# Designing an antibody Fv against an Acidithiobacillus ABC transporter C-terminal domain-containing protein

Target: MSYKETQELATLPVQIEALEKEQGEIAATLALPETYQNPERLREMQARADTVSTSLTKAYGRWESLEEKAAALAADS

Starting Fv, numbered sequentially along each chain: VH: QVQLVQSGAEVKKPGASVKVSCKASGYTFKSSHMHWVRQAPGQGLEWIGEFKPLLGTTNYNEKFKSKATMTVDTSTNTAYMELSSLRSEDTAVYYCASDIRLLIIRALHYWGQGTLVTVSS VL: DIQMTQSPSSLSASVGDRVTITCSASSSVIYLYWYQQKPGKAPKLLIYDTSKLQSGVPSRFSGSGSGTDYTFTISSLQPEDIATYYCQQNFALPWTFGQGTKVEIK

Predicted structure:
């Protein structure tokens, strides 16, 4: 694996944790009356929730790809 | 060919503990979350919590936080849930279920067969 | 906690009937999930992201809705559809299920 890929693999778990934490914070906010009763704020928070969900899916996919590559290289050595 | 195979049924007395296992195969264990769900006889489904193997972090339903302890062994791709201080109302089928993060979907895609835990004097 | 309320709690219908189950959330969720549980079996995912069919699920099953109000439909009930159906939200912790809707054949 390249140096950049090795660094990426090391940082992805922390990035995933941060995104999952943000997802929980958004959900907590959307459950509040001042949010779900305000159309503008509701729309904004739902859009952010969608972005975080997409980012999580991409991050997990990228992590598994790099882990697979690392595991294959270790087996060859 | 994803499989979640759980340990067998248990009969326990009040005050005892039980540890249920869930062995996963056919997918990348660390890129998934392992959930536990219970179903008391004739009742609906209750989410107990999730274990995220990537960083070893957990989220518990507050209702079960003092009752259940979730762990994993990544070398055997096996999840465990220990139930402590068992009472008769803990009698239920306990399921493990896998949330495969590779899929865009955050859902319980695969379920174990369930483990009946019976607590009786 | 987000409360999920299904209606009806049970229903009895004839083969070929259209069956509709509703699920109401106590606060807005973005996506809703539907599971089928046959007697003595683990639940099985049918519908994800509100309206998308899981692989291998017959097209007679469908889902719709947004915000707090969601609907699950079996367009033509078959004998093998005897089961309890659960809605589920995964937007907020704890994840919560509806209480279930038992579907039987008359």
């Amino acid at each position: 694996m390249s140096y950049k890929e090795t660094q990426e693999l090391a940082t992805l778990p922390v990035q995933i944790e941060a995104l999952e934490k943000e997802q929980g914070e958004i959900a907590a906010t959307l459950a509040l009356p001042e949010t779900y009763q305000n159309p503008e704020r509701l729309r904004e928070m739902q859009a952010r929730a969608d972005t975080v969900s997409t980012s999580l899916t991409k991050a997990y996919g990228r992590w598994e790809s790099l882990e697979e590559k690392a595991a294959a290289l270790a087996a060859d050595s | 060919q994803v499989q979640l195979v759980q340990s067998g049924a248990e009969v326990k007395k009040p005050g005892a503990s039980v540890k249920v296992s869930c062995k996963a195969s056919g997918y990348t264990f660390k890129s998934s979350h392992m959930h536990w769900v219970r179903q008391a006889p004739g009742q609906g489904l209750e989410w107990i919590g999730e274990f995220k193997p990537l960083l070893g972090t957990t989220n518990y339903n507050e209702k079960f936080k003092s009752k259940a302890t979730m762990t994993v062994d990544t070398s055997t791709n096996t999840a465990y849930m220990e139930l402590s201080s068992l009472r008769s109302e803990d009698t239920a089928v306990y399921y493990c279920a896998s949330d495969i993060r590779l899929l865009i979907i955050r859902a319980l895609h695969y379920w174990g067969q369930g483990t009946l835990v019976t607590v009786s004097s | 906690d987000i409360q999920m309320t299904q209606s009806p709690s049970s229903l009895s219908a004839s083969v070929g009937d259209r069956v509709t189950i509703t699920c109401s959330a106590s606060s807005s969720v973005i996506y809703l999930y539907w599971y089928q549980q046959k007697p003595g079996k683990a639940p099985k995912l049918l519908i994800y992201d509100t309206s998308k069919l899981q692989s291998g699920v017959p097209s007679r099953f469908s889902g719709s809705g947004s915000g707090t109000d969601y609907t699950f439909t079996i367009s033509s009930l078959q004998p093998e559809d005897i089961a309890t159906y659960y809605c589920q939200q995964n937007f907020a912790l704890p994840w919560t299920f509806g209480q279930g809707t038992k579907v039987e054949i008359k």

However plausible they look, all structures and binding effects here are computed, not measured.

## Trial 1

VH p.His33Lys + p.Arg101Leu replaces a CDR-H1 histidine hydrogen-bonded to target Glu20 and Tyr60, and a CDR-H3 arginine lying against that tyrosine. With this pair, the binder is predicted to underperform the starting design. No reliable pose emerges, and neither mutation can be blamed alone.

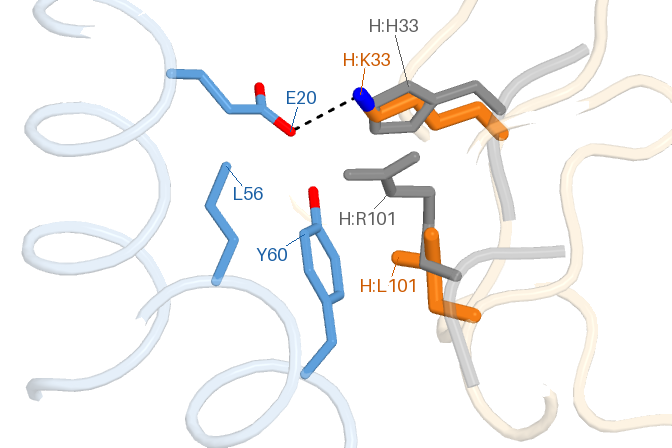
VH p.His33Lys + p.Arg101Leu near target Glu20 and Tyr60, with old side chains gray, new ones orange and target residues blue. Each close-up shows one of several predicted models, with close polar atoms joined by dashes; the text counts only contacts that most of the models share.

## Trial 2

VH p.Thr28Asn + p.His33Arg changes the same histidine and a CDR-H1 threonine hydrogen-bonded to target Glu64. Predicted binding is looser. The pose is uncertain; arginine complements Glu20's charge but may be too long for this site.

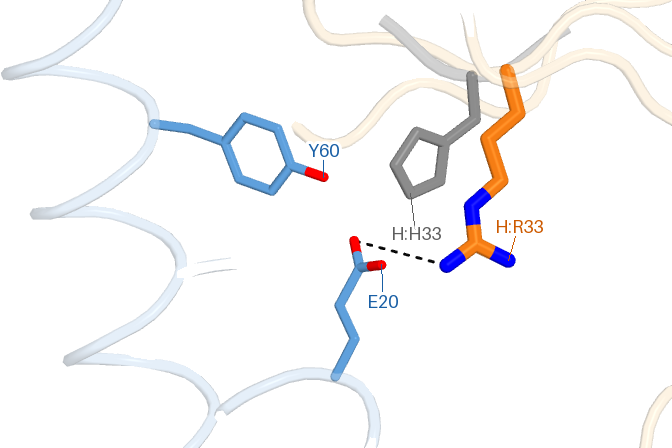
VH p.His33Arg near target Glu20 and Tyr60.

## Trial 3

VH p.His33Phe + p.Arg101Leu revisits the two residues contacting target Tyr60. My read is a probable loss in predicted affinity. Placement is again doubtful. Phenylalanine keeps a ring but cannot make histidine's hydrogen bonds, though the leucine could also be responsible.

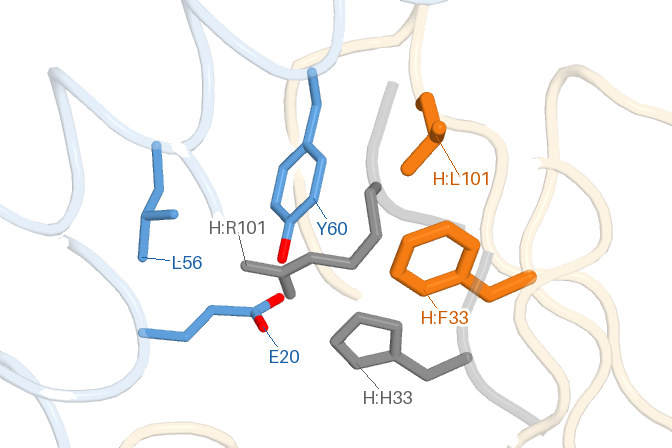
VH p.His33Phe + p.Arg101Leu near target Glu20, Leu56 and Tyr60.

## Trial 4

VH p.Ser31Thr + VL p.Ala92Ser alters a CDR-H1 serine that touches target Trp63 and hydrogen-bonds to Glu64, and a CDR-L3 alanine grazing target Ala27. The pair makes for a worse predicted binder. Without a trustworthy pose, the cost of such small changes stays unexplained.

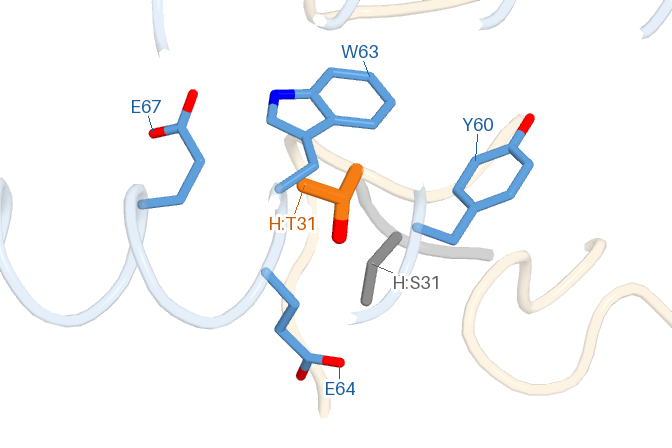
VH p.Ser31Thr near target Trp63 and Glu64.

## Trial 5

VL p.Ile30Asn replaces a CDR-L1 isoleucine resting on target Gln46 and Ala49. With it, the binder is expected to trail the starting design. No dependable pose forms, but this lone mutation suggests that the patch prefers nonpolar packing to an amide.

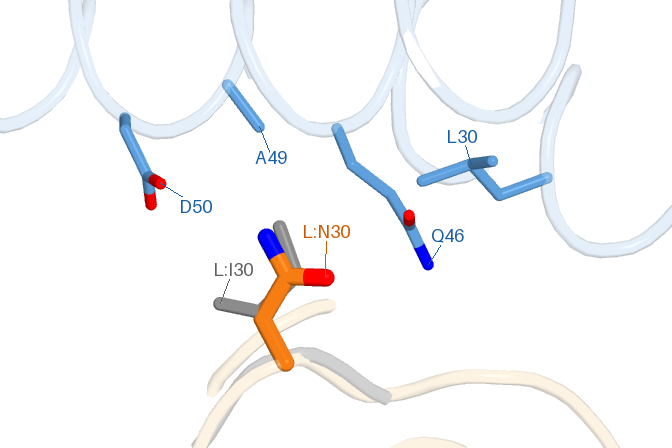
VL p.Ile30Asn near target Gln46 and Ala49.

## Trial 6

VH p.Ile104Gly + VL p.Phe91Leu shrinks a CDR-H3 residue brushing target Thr57 and a CDR-L3 residue packed against target Ile26, Ala27 and Leu30. Predicted binding is tighter, and this becomes the working design. VL Leu91 keeps Ala27 and Leu30, while VH Gly104 skims Ser53 and Thr57. VH Ser31 gains target Tyr60 but loses its Glu64 hydrogen bond. Less bulk may let the Fv seat better, through either mutation.

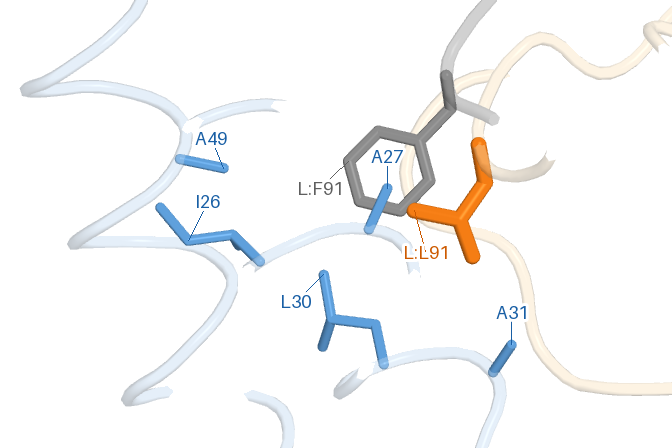
VL p.Phe91Leu near target Ile26, Ala27 and Leu30.

## Trial 7

VH p.Arg106Phe replaces a CDR-H3 arginine leaning on target Gln23. I read this as a gain in predicted affinity, and it joins the working design. The ring settles on target Ser53 and Leu56, and VH Arg101 gains a salt bridge to target Glu20. Covering the exposed leucine with a hydrophobic ring plausibly drives the improvement.

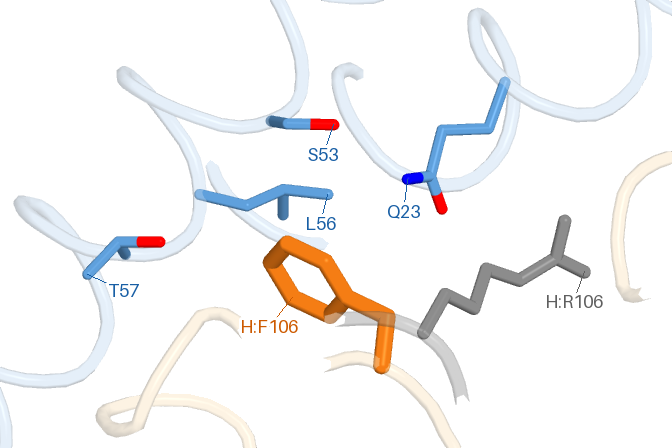
VH p.Arg106Phe near target Gln23, Ser53 and Leu56.

## Trial 8

VH p.Arg101Trp + VL p.Ala92Glu changes the arginine contacting target Glu20 and Tyr60, and the alanine beside target Ala27. The result is a far worse predicted binder. No credible pose remains. Tryptophan cannot form the salt bridge, and glutamate may be unwelcome beside a nonpolar patch.

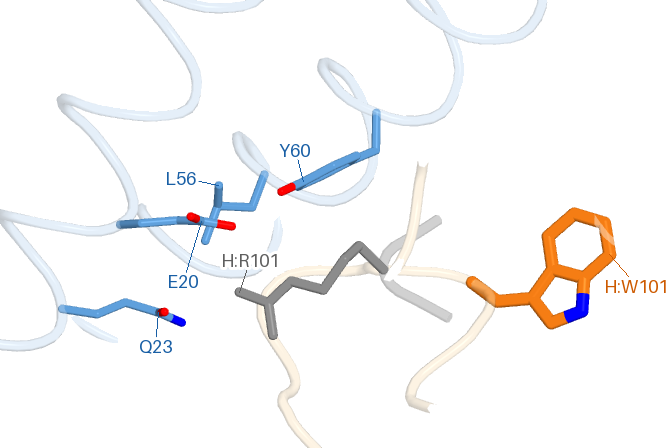
VH p.Arg101Trp, laid onto the earlier design's pose, near target Glu20 and Tyr60.

## Trial 9

VH p.Lys30Leu + p.Gly104Asp replaces a CDR-H1 lysine lying on target Trp63 and the glycine near Thr57. With both, the binder is predicted to fall far behind the working design. Yet VH Leu30 keeps Trp63, and VH Asp104 hydrogen-bonds to target Ser53 and Thr57. Those bonds may not repay stripping water from a carboxylate, and CDR-H2 also shifts its contacts.

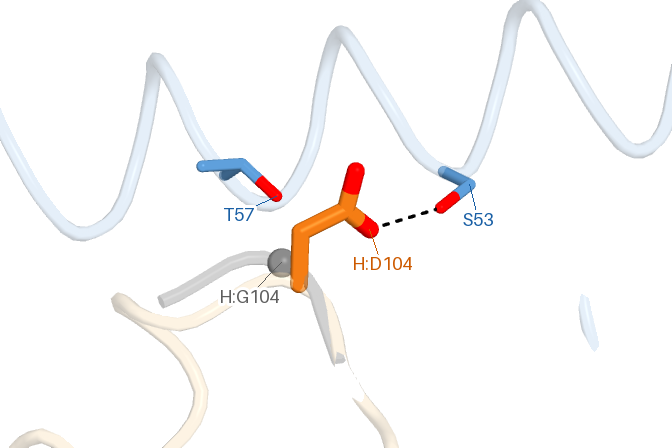
VH p.Gly104Asp near target Ser53 and Thr57.

## Trial 10

VL p.Tyr31Ser + p.Leu91Thr trims a CDR-L1 tyrosine that touches target Ala49 and hydrogen-bonds to Asp50, and the leucine on Ala27 and Leu30. Predicted binding about matches the working design, which stays. VL Ser31 makes no lasting contact and VL Thr91 keeps only Ala27, so the lost interactions may contribute little.

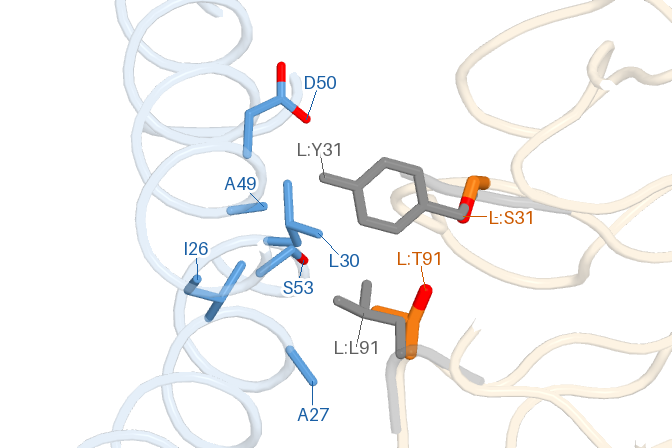
VL p.Tyr31Ser + p.Leu91Thr near target Ala27, Leu30, Ala49 and Asp50.

## Trial 11

VH p.Leu55Tyr + p.Arg101Asn changes a CDR-H2 leucine against target Pro13 and Glu17, and the arginine paired with Glu20. My read is a large loss in predicted affinity. The pose is unreliable. Asparagine lacks arginine's reach and charge, though the bulkier tyrosine may share the blame.

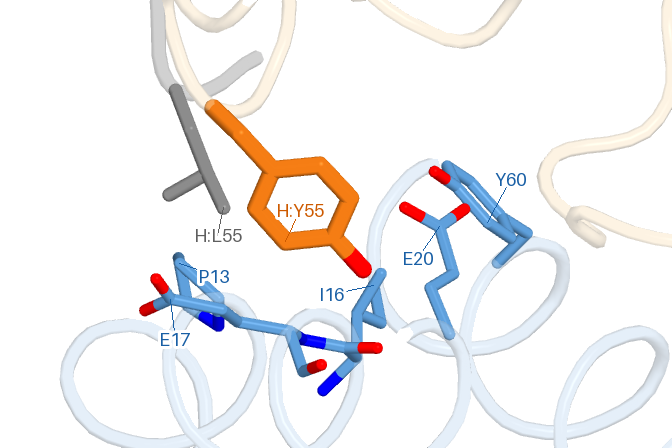
VH p.Leu55Tyr, laid onto the earlier design's pose, near target Pro13 and Glu17.

## Trial 12

VH p.Leu55Trp + p.Phe106Ser replaces that same leucine and the ring on target Ser53 and Leu56. This makes for a worse predicted binder. VH Trp55 lies across target Ile16, Glu17 and Glu20, while VH Ser106 holds no stable contact. The tryptophan's packing apparently cannot make up for the missing phenylalanine.

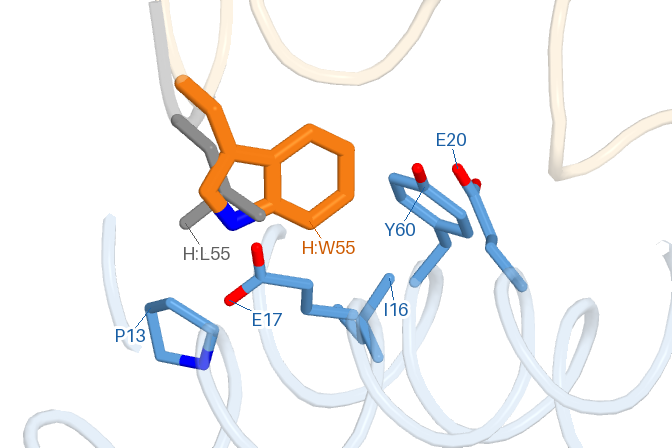
VH p.Leu55Trp near target Ile16, Glu17 and Glu20.

## Trial 13

VH p.Lys30Thr shortens the lysine on target Trp63. With it, the binder is expected to track the working design closely, and it is not kept. Threonine hydrogen-bonds to Trp63, while neighbouring VH Ser31 loses its packing there. The trade seems even, and the charge dispensable.

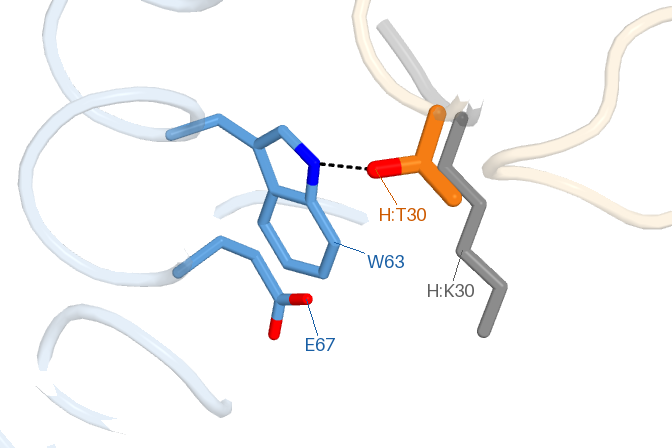
VH p.Lys30Thr near target Trp63 and Glu67.

## Trial 14

VH p.Thr57Lys + p.Leu102His changes a CDR-H2 threonine with no persistent contact and a CDR-H3 leucine against target Tyr60 and Glu64. Modelled binding is tighter, and both enter the working design. VH Lys57 forms a salt bridge with target Glu17, and VH His102 keeps the packing while hydrogen-bonding to Glu64. VH Ser31 regains its Glu64 bond as VH Thr28 loses its own. Both mutations plausibly suit this acidic surface, but their shares are unknown.

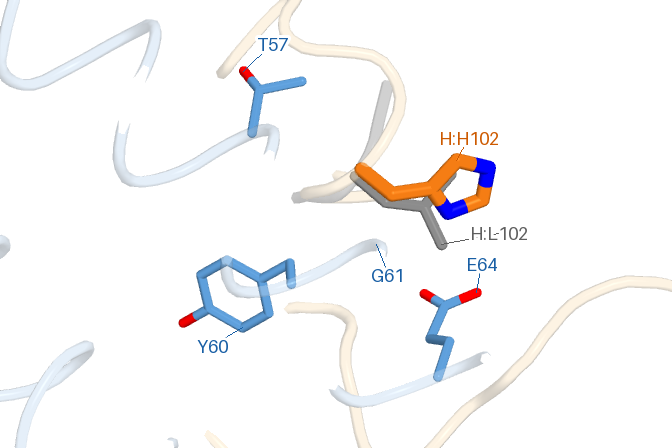
VH p.Leu102His near target Tyr60 and Glu64.

## Trial 15

VH p.Gly104Tyr + p.Phe106Leu alters the glycine skimming target Thr57 and the ring on Ser53 and Leu56. I read a steep drop in predicted affinity. VH Tyr104 finds no stable partner, and VH Leu106 only grazes target Gln23. Hydrophobicity alone may not suffice at 106, though the tyrosine could also disturb the loop.

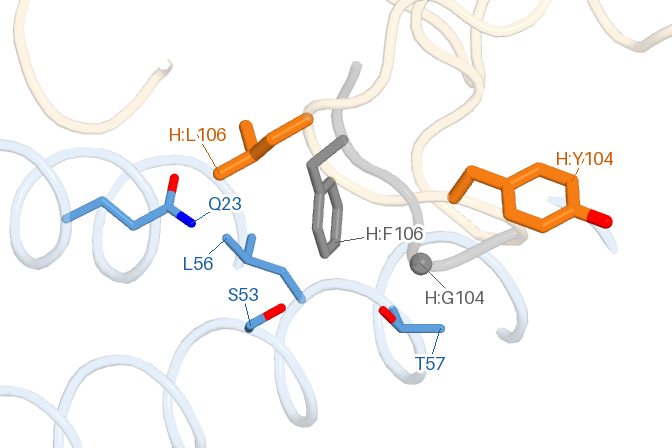
VH p.Gly104Tyr + p.Phe106Leu near target Gln23, Ser53, Leu56 and Thr57.

## Trial 16

VH p.Phe106Thr changes only the ring on target Ser53 and Leu56. It makes for a much worse predicted binder. Threonine keeps no lasting contact, and VH Arg101 loses its salt bridge to target Glu20. The phenylalanine probably both fills this surface and steadies CDR-H3.

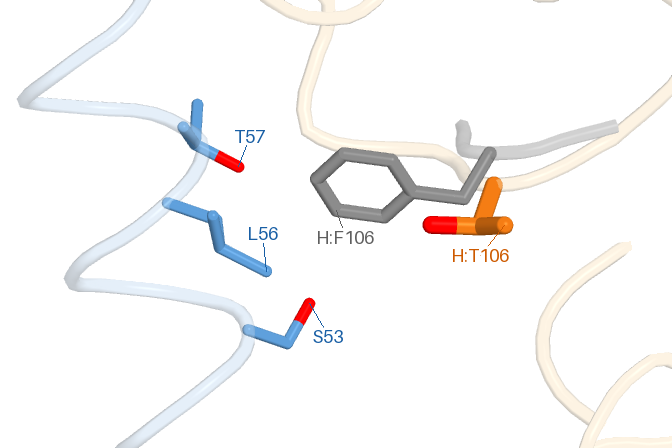
VH p.Phe106Thr near target Ser53 and Leu56.

## Trial 17

VH p.Phe106Met + VL p.Tyr31Trp replaces that ring and the tyrosine hydrogen-bonded to target Ala49 and Asp50. With these, the binder is predicted to lag far behind the working design. VL Trp31 keeps both partners but loses the bonds to their backbone. VH Met106 turns to target Gln23, and the VH Arg101 salt bridge disappears again, which points toward the lost phenylalanine.

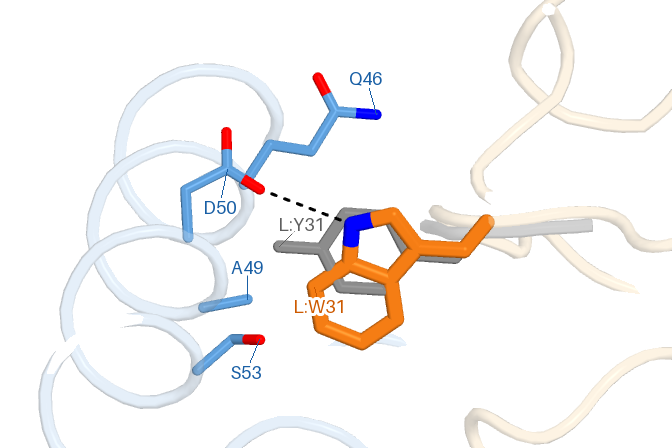
VL p.Tyr31Trp near target Ala49 and Asp50.

## Trial 18

VH p.Ile105Gly removes a CDR-H3 side chain with no consistent target contact. Predicted binding is essentially unchanged, and the working design stays. Glycine makes no lasting contact either, so this side chain seems to matter little.

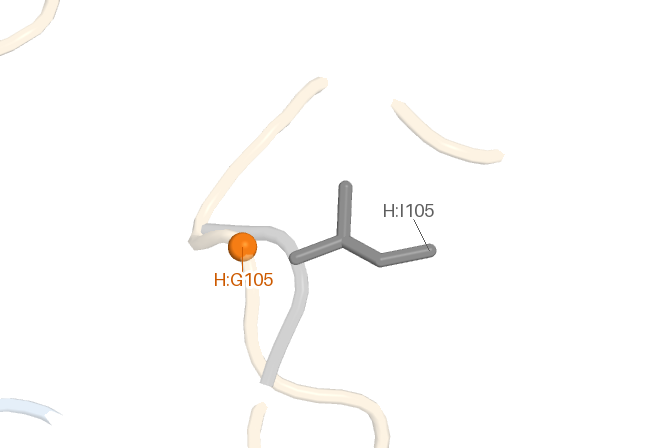
VH p.Ile105Gly, with no target residue close enough to draw.

## The final design

The best design, from trial 14, carries VH p.Thr57Lys + p.Leu102His + p.Ile104Gly + p.Arg106Phe and VL p.Phe91Leu. Its interface is confidently modelled, and it is predicted to bind far better than the start.

Final sequence: VH: QVQLVQSGAEVKKPGASVKVSCKASGYTFKSSHMHWVRQAPGQGLEWIGEFKPLLGKTNYNEKFKSKATMTVDTSTNTAYMELSSLRSEDTAVYYCASDIRHLGIFALHYWGQGTLVTVSS VL: DIQMTQSPSSLSASVGDRVTITCSASSSVIYLYWYQQKPGKAPKLLIYDTSKLQSGVPSRFSGSGSGTDYTFTISSLQPEDIATYYCQQNLALPWTFGQGTKVEIK

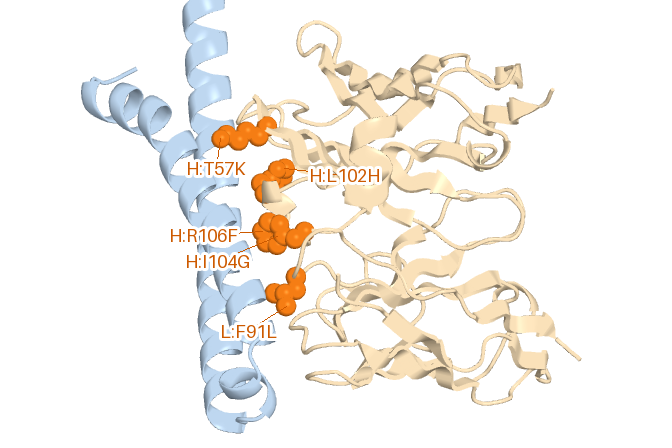
The final complex, target pale blue and binder pale orange, with side chains that differ from the start as orange spheres.

## What this target wants

The predictions most clearly favor phenylalanine at VH 106, covering target Ser53 and Leu56. Arginine and threonine each do worse as the only difference, and combinations carrying serine, leucine or methionine there also lose ground.

They also favor positive charges and hydrogen-bond donors along the target's acidic helices: VH Lys57 for Glu17, VH Lys52 and Arg101 for Glu20, and VH Ser31 and His102 for Glu64. VH His33 hydrogen-bonds to target Tyr60. Every variant replacing VH His33 or Arg101 fares worse, though always with a second mutation.

Elsewhere, moderate nonpolar side chains appear to suit: VH Leu54 on target Tyr60 and Trp63, VH Leu55 on Pro13, and VL Ile30 on Gln46 and Ala49. VH 30 and 105 and VL 31 and 91 tolerate smaller residues. The predictions argue against asparagine at VL 30 and, more tentatively, against charge or bulk at VH 104, where even new hydrogen bonds accompany a large loss.